# A minibinder for a cytoplasmic protein from Enterobacteriaceae

The target is a cytoplasmic protein from Enterobacteriaceae, or possibly one domain of it.

Target sequence: MNFYQTDTLSAVVARLRELSHEYRYCENTLAQLCDAGEKALRIHTEDAYNTFMSQCGSTLADINVNL

Starting binder: SSESREEVLDRVLRIIIMIRLQIILITILIYLFLGDNGDEEEIIRMIRRIRRRYVRKAIRIIRRILRAAEGGDEEEEEEVEEILEELLEEEED

Computed backbone of the complex, before any changes:
């Protein structure tokens, strides 16, 4: 995981934590994604970064199907 | 079939929640994918355009639900639309 990816992922995790407190109706989903992002930061590999992107994309796809 | 007022409002609330989550997820994905390769100003414009599209889609869906419900209430429809338009203002800040 390069420097820019680490910096971007850190900012995203921080934002997810803020949003999980602001949007109570989405709290569980946002907290789970935040935890996944923190895990990717700990692993610190390109594969972990891409896995987190896939998790976000899968969550978005599930929402789109339900609309 | 006759859907109760509580059931109609529950469907509306779920749509508002889903649209908020979609906007959050798309914003995150854009930053994760484009990272340091994109012009920040252009990224913000892209996010605003996508947010506007999702909010307008939500308004159309909710209008359809409220107009199909028995005893449609024009005031209730206007209140929901104001809530959704506020999402556009919140995301700009």
């Amino acid at each position: 995981m390069n420097f820019y990816q680490t910096d971007t992922l850190s900012a995203v995790v921080a934002r997810l934590r803020e949003l999980s407190h602001e949007y109570r109706y989405c709290e569980n989903t946002l907290a789970q994604l935040c935890d996944a992002g923190e895990k990717a930061l700990r692993i610190h590999t390109e594969d972990a970064y891409n896995t987190f992107m896939s998790q976000c994309g899968s969550t978005l796809a599930d929402i789109n199907v339900n609309l | 079939s006759s859907e109760s007022r509580e059931e109609v409002l529950d469907r509306v609330l779920r749509i508002i929640i889903m649209i908020r989550l979609q906007i959050i997820l798309i914003t995150i994905l854009i930053y994760l994918f484009l990272g340091d390769n994109g012009d920040e100003e252009e990224i913000i414009r892209m996010i605003r355009r996508i947010r506007r599209r999702y909010v307008r889609k939500a308004i159309r869906i909710i209008r359809r639900i409220l107009r199909a419900a028995e005893g449609g209430d024009e005031e209730e429809e206007e209140e929901v639309e104001e809530i959704l338009e506020e999402l556009l203002e919140e995301e700009e800040d």

All structures and binding outcomes here are computed predictions, not laboratory measurements.

## The loop and the first two helices

The binder's loop residue D36 rests against target Y4. What happens if we introduce D36R? Predicted binding stays put, so the starting design remains the incumbent, the best so far. The arginine keeps Y4 and forms a salt bridge with target D7, a pairing that may be too exposed to add much.

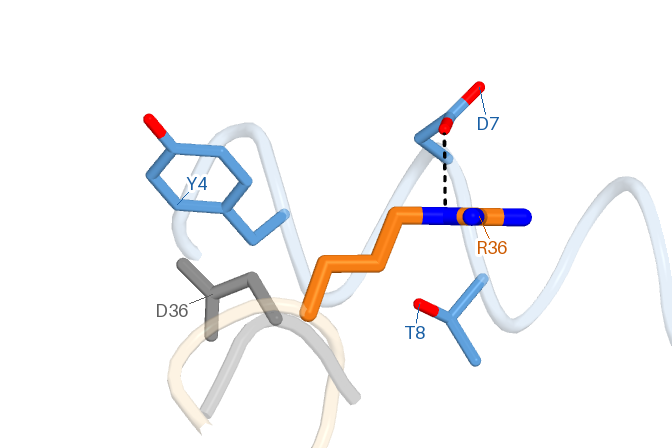
D36R near target Y4, D7 and T8, with the old side chain gray, the new one orange and the target's residues blue. In every panel, a dashed line is a polar contact in that particular model; a bond that most other predictions lack is treated as absent in the text.

In helix 1, binder R20 lies against target Y23, while Q22 touches target L60 and I63 and hydrogen-bonds to N64. How would a candidate with R20H and Q22M compare? Its predicted affinity is far lower. No reliable bound arrangement emerges, and this candidate alone cannot tell us which swap is responsible.

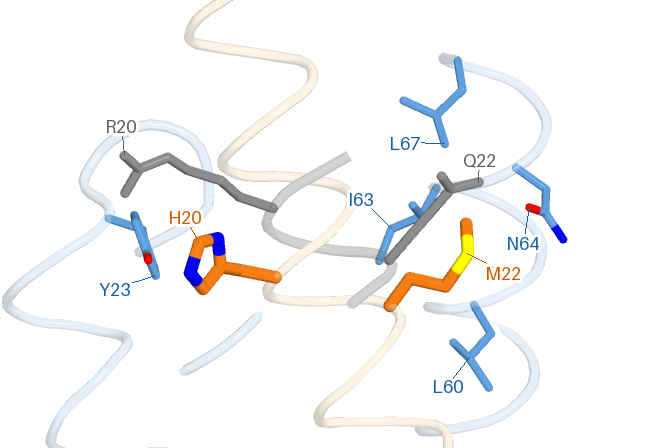
R20H and Q22M with target Y23, L60, I63, N64 and L67.

Binder Y54, in helix 2, has no lasting contact with the target. Does Y54H impair binding? No, predicted binding is left intact, and the incumbent stays. Histidine makes no stable contact either, so there is probably little to gain or lose in this design.

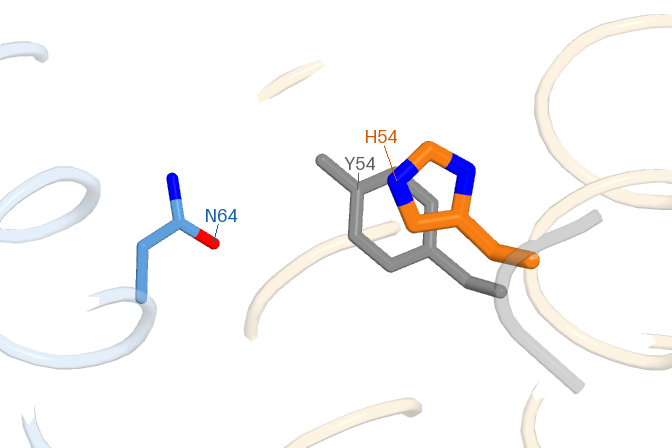
Y54H near target N64.

Binder I28, in helix 1, nestles against target V12 and L16. Is I28Y an upgrade or a downgrade? It is a large predicted downgrade, with no dependable placement on the target. A tyrosine ring is probably too bulky for this nonpolar patch.

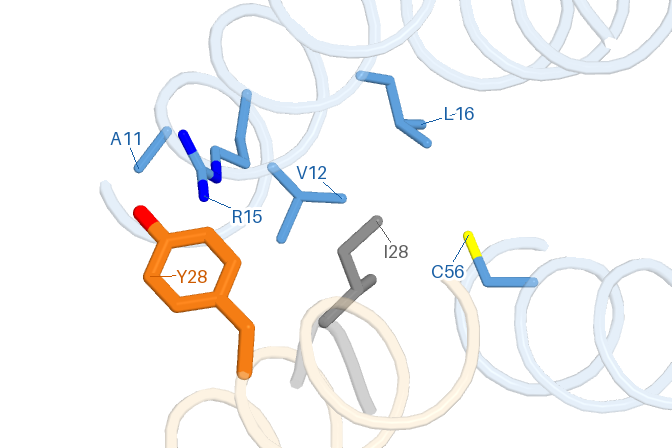
I28Y among target A11, V12, R15, L16 and C56.

Binder L32, late in helix 1, touches target L9, V12, Y49, F52 and M53, and has a backbone hydrogen bond to Y49. What happens with L32I plus Y54F, at the unengaged helix 2 position? Predicted binding falls sharply, and the complex becomes uncertain. Isoleucine branches closer to the backbone than leucine and may fit this pocket poorly, though the swaps are not separated.

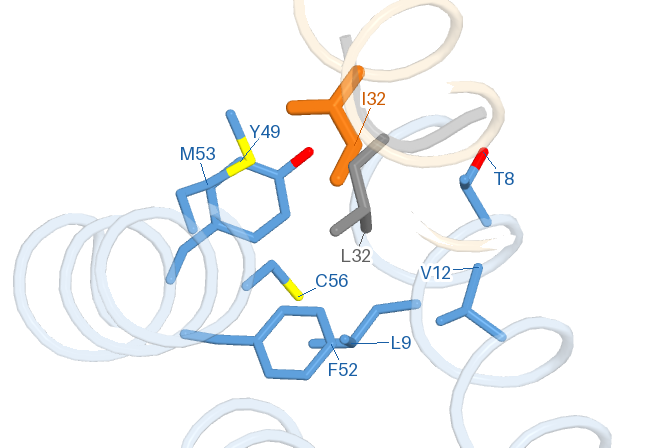
L32I with target L9, V12, Y49, F52 and M53.

Binder L21, in helix 1, sits among target C26, L30 and I63. How would affinity compare with L21N? It is predicted to be far lower, with no convincing docking. Asparagine likely brings polar atoms into an oily pocket that offers them few partners.

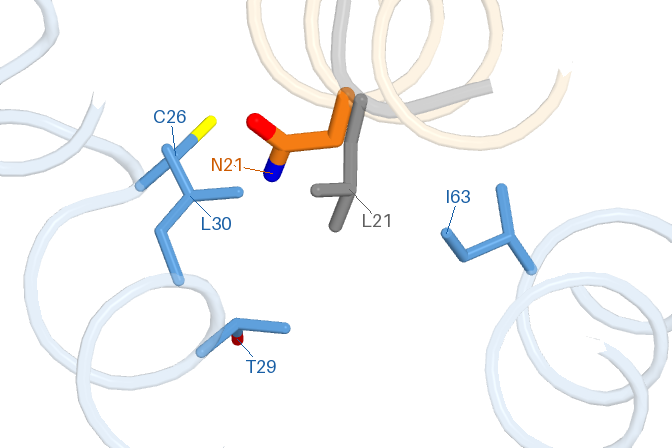
L21N, laid onto the earlier design's pose, with target C26, T29, L30 and I63.

## Around the target's C-terminal end

Binder M18, in helix 1, contacts target I63 and L67, and D36 leans on target Y4. Do M18K and D36E together impair binding? No, predicted binding improves, and this candidate becomes the incumbent.

K18 lies along target I63, N64 and V65 and hydrogen-bonds to the N64 backbone. E36 keeps Y4 and adds a hydrogen bond to target N2. Binder Y31 gains a backbone hydrogen bond to Y4, while L32 loses target V12. Reaching polar partners at both ends of the interface may explain the gain, but neither swap can be credited alone.

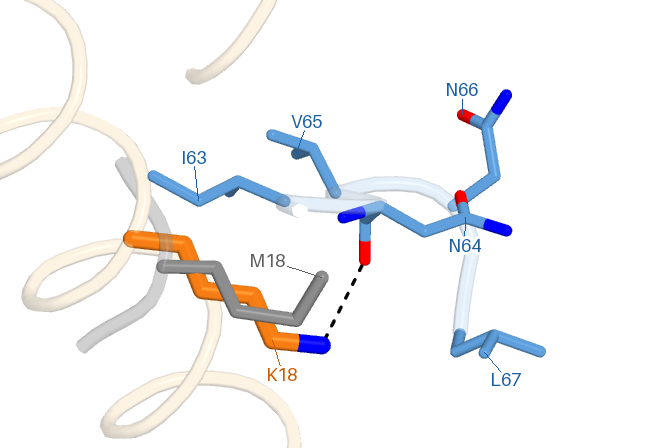
M18K beside target I63, N64, V65, N66 and L67.

Binder Q22 now touches target L60 and I63. Is Q22Y an upgrade or a downgrade? The prediction is a downgrade. Tyrosine keeps both contacts, but binder K18 leaves target I63 and N64 and bonds to the N66 backbone instead. The rigid ring may suit this spot poorly, though the contacts do not settle why.

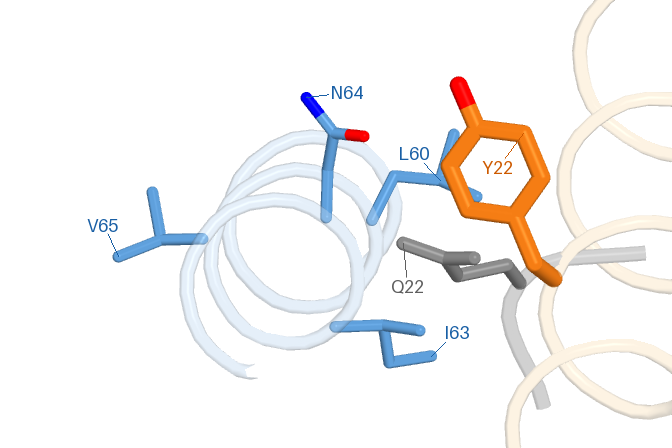
Q22Y with target L60, I63, N64 and V65.

Binder I61, in helix 2, only grazes target V65 and N66, and E91, in helix 3, just brushes target R15. What happens with I61S and E91D? Predicted binding decreases. Neither shorter residue holds a contact, and binder K18 shifts from target N64 and V65 to L67. Such faint lost contacts explain little; serine might also weaken the binder's helix.

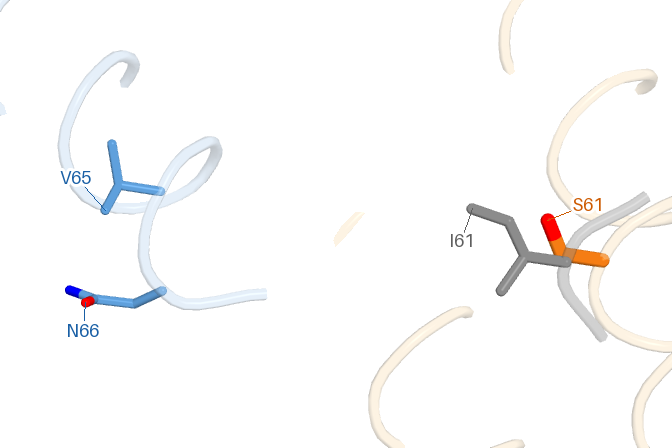
I61S near target V65 and N66.

Binder I17, in helix 1, rests on target Y25 and C26. How would an I17T version compare? Its predicted affinity is roughly unchanged, and the incumbent stays. Threonine retains both contacts, suggesting that a smaller, partly polar side chain is enough here.

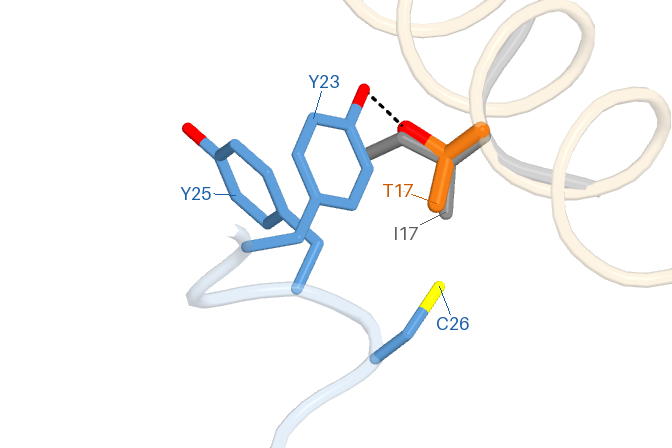
I17T beside target Y23, Y25 and C26.

Back at binder Q22, against target L60 and I63, does Q22M alone impair binding? No, it improves predicted binding and joins K18 and E36 in the new incumbent. Methionine touches target L60, I63, N64 and L67, while binder K18 moves to L67 and the N66 backbone. A flexible nonpolar chain probably follows this surface better than glutamine or tyrosine. That casts suspicion on R20H in the earlier pair, although the background has since changed.

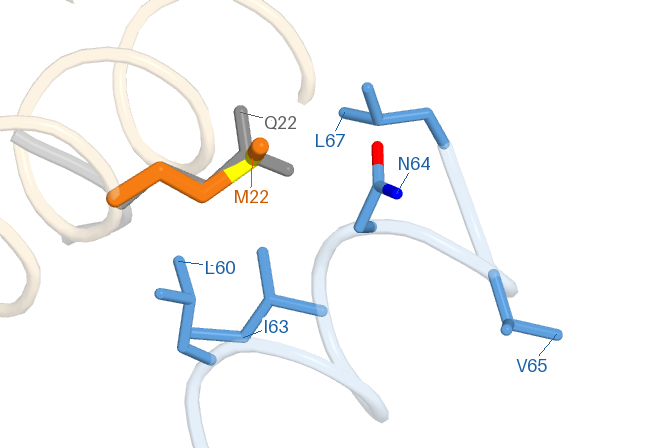
Q22M with target L60, I63, N64, V65 and L67.

## Along helix 1 and into the loop

Binder L29, in helix 1, contacts target M53 and C56, and Y54 now reaches target L60. Is L29I with Y54H an upgrade or a downgrade? It is a large predicted downgrade. I29 keeps only C56, and H54 loses its hold on the target. The earlier tolerance of Y54H points toward L29I, but Y54 had no contact to lose then.

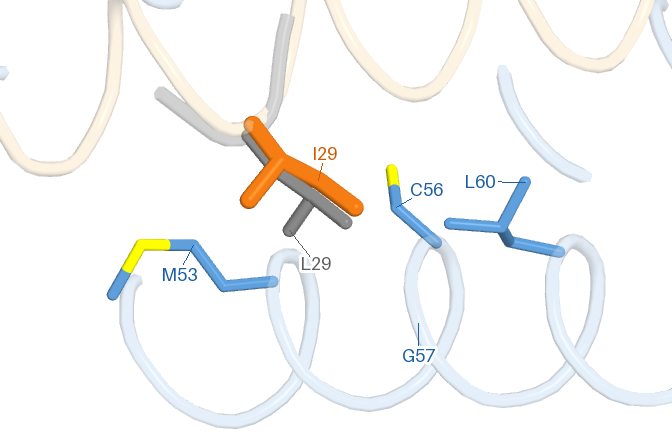
L29I with target M53, C56, G57 and L60.

Binder L32 now sits among target T8, Y49, F52 and M53, while E36 engages target N2 and Y4. What happens with L32D and E36L? Predicted binding decreases. D32 touches Y49 and M53 and hydrogen-bonds to Y49, but loses T8 and F52. L36 keeps Y4 without the N2 bond. A charge in a largely nonpolar pocket and the missing bond could both contribute.

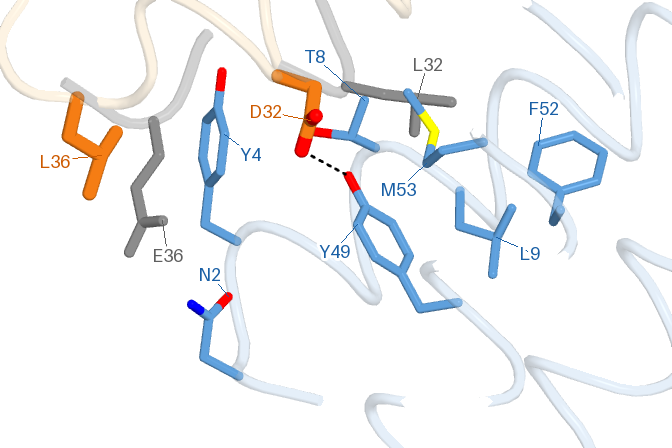
L32D and E36L with target N2, Y4, T8, Y49, F52 and M53.

Binder I24, in helix 1, touches target L19. How would an I24E candidate compare? Predicted affinity is about the same, so the swap is not kept. Glutamate still touches L19 and adds a salt bridge to target R15, perhaps offsetting the cost of a less oily side chain.

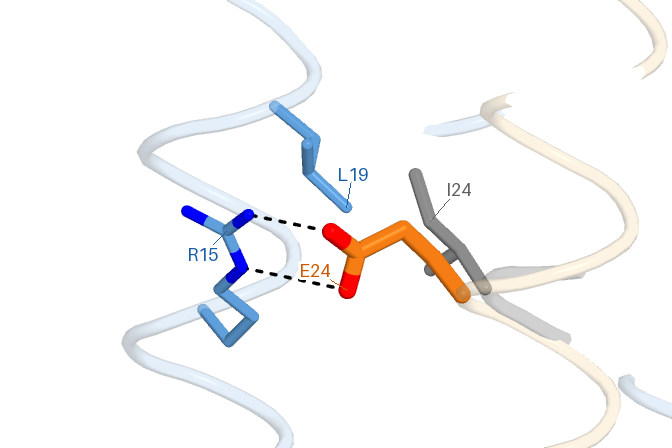
I24E with target R15 and L19.

Binder L21 contacts target C26, L30 and I63, and I28 contacts target V12 and L16. Do L21I and I28P impair binding? Yes, predicted binding is impaired. I21 loses C26, P28 loses L16, and the binder shifts position, taking its M22 away from target I63, N64 and L67. Proline may distort the helix, although L21I could share the blame.

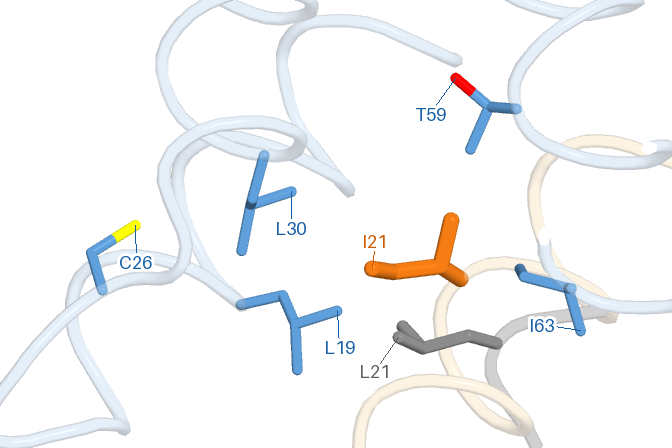
L21I with target L19, C26, L30, T59 and I63.

Binder N37, in the loop, makes no persistent target contact. Is N37S an upgrade or a downgrade? Neither: it is predicted to be a sideways move, and the incumbent stands. Serine also stays clear of the target, which probably explains the indifference.

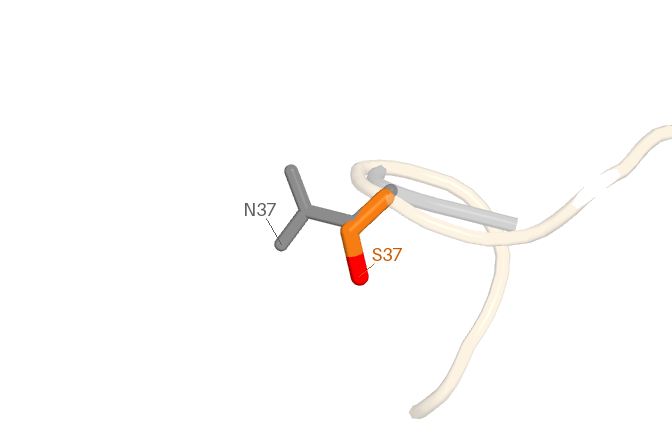
N37S, with no target residue close enough to be drawn.

Binder R14, in helix 1, lies on target Y25, and L32 occupies its pocket at target T8, Y49, F52 and M53. What happens with R14W and L32V? Predicted binding drops steeply. W14 touches Y25 and adds target C26, but V32 keeps only Y49 and M53. Binder I28 also loses target L16, and F33 loses M53. As with isoleucine, branching near the backbone may be the problem at position 32, though R14W is untested alone.

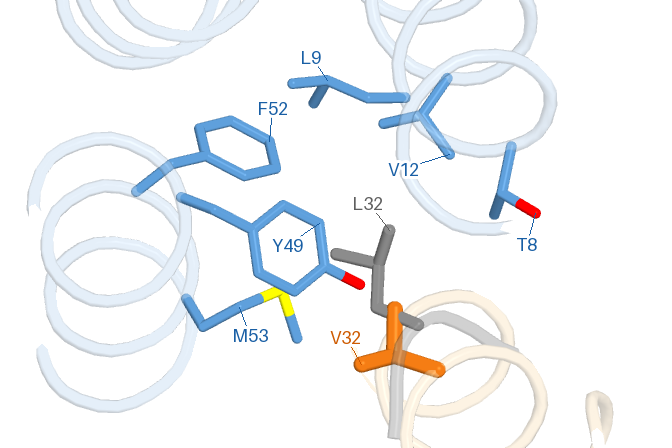
L32V with target T8, L9, V12, Y49, F52 and M53.

Binder Y31, late in helix 1, has a backbone hydrogen bond to target Y4, and E36 engages target N2 and Y4. How would a version with Y31D and E36I compare? Its predicted affinity is lower. D31 forms a salt bridge with target R15, and I36 turns to target Y49 and M53. Both let go of the target's N-terminal end, a loss the new contacts apparently do not repay.

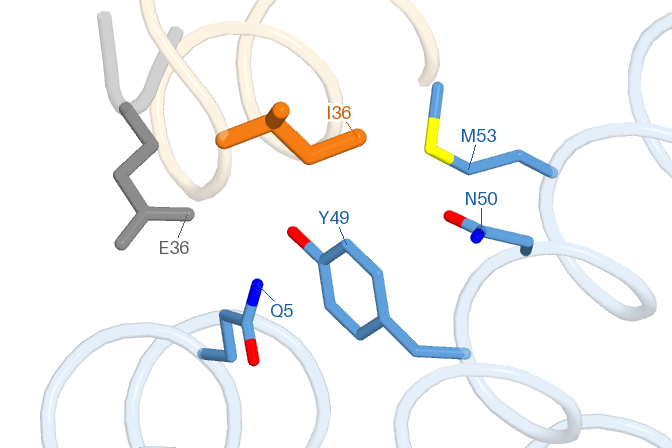
E36I, with the old binder laid onto the new pose, near target Q5, Y49, N50 and M53.

Binder L29 rests on target M53 and C56. Does L29F impair binding? Yes, predicted binding is severely impaired. Phenylalanine keeps C56 but trades M53 for target L60, and contacts further along the helix rearrange, with binder R20 leaving target Y23. Both replacements at position 29 lose M53, suggesting that leucine's shape matters as well as its oiliness.

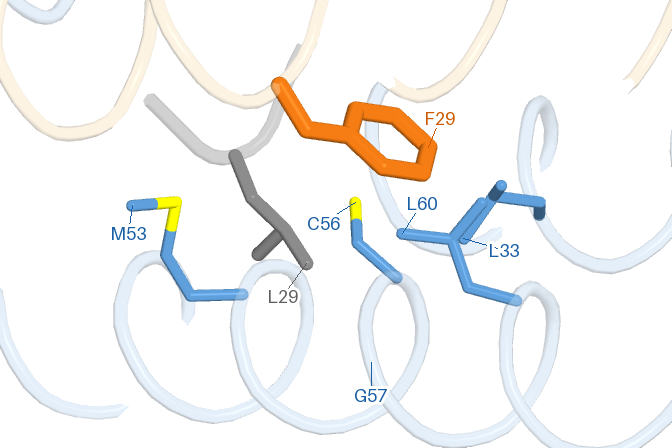
L29F with target L33, M53, C56, G57 and L60.

## The whole interface

The best design carries M18K, Q22M and D36E. It is predicted to bind far better than the starting design, with a confidently modelled interface.

Final binder: SSESREEVLDRVLRIIIKIRLMIILITILIYLFLGENGDEEEIIRMIRRIRRRYVRKAIRIIRRILRAAEGGDEEEEEEVEEILEELLEEEED

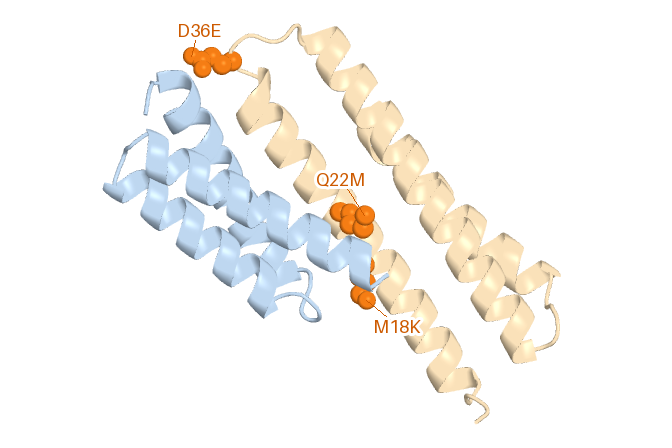
The final complex, with the target pale blue, the binder pale orange and the side chains that differ from the start as orange spheres.

The predictions favor a closely fitted nonpolar face on binder helix 1. That means leucine at 21 against target C26, L30 and I63, isoleucine at 28 against V12 and L16, leucine at 29 against M53 and C56, and leucine at 32 against Y49, F52 and M53. Flexible methionine is preferred at 22, beside target L60, I63 and L67. Binder L25, I26 and F33 also line this face but were never varied.

At the ends, the predictions favor the pairing of binder K18 and E36, long charged residues that reach the target's N66 backbone and N2. Binder R20, against target Y23, looks worth keeping. Positions 17, 24 and 37 tolerate the polar swaps tried, and new salt bridges bring no evident gain by themselves.

The predictions disfavor aromatic rings at 22, 28 and 29 and asparagine at 21. On the less certain evidence of paired swaps, they also disfavor proline within helix 1, isoleucine or valine in place of the central leucines, aspartate at 32 and nonpolar residues at 36.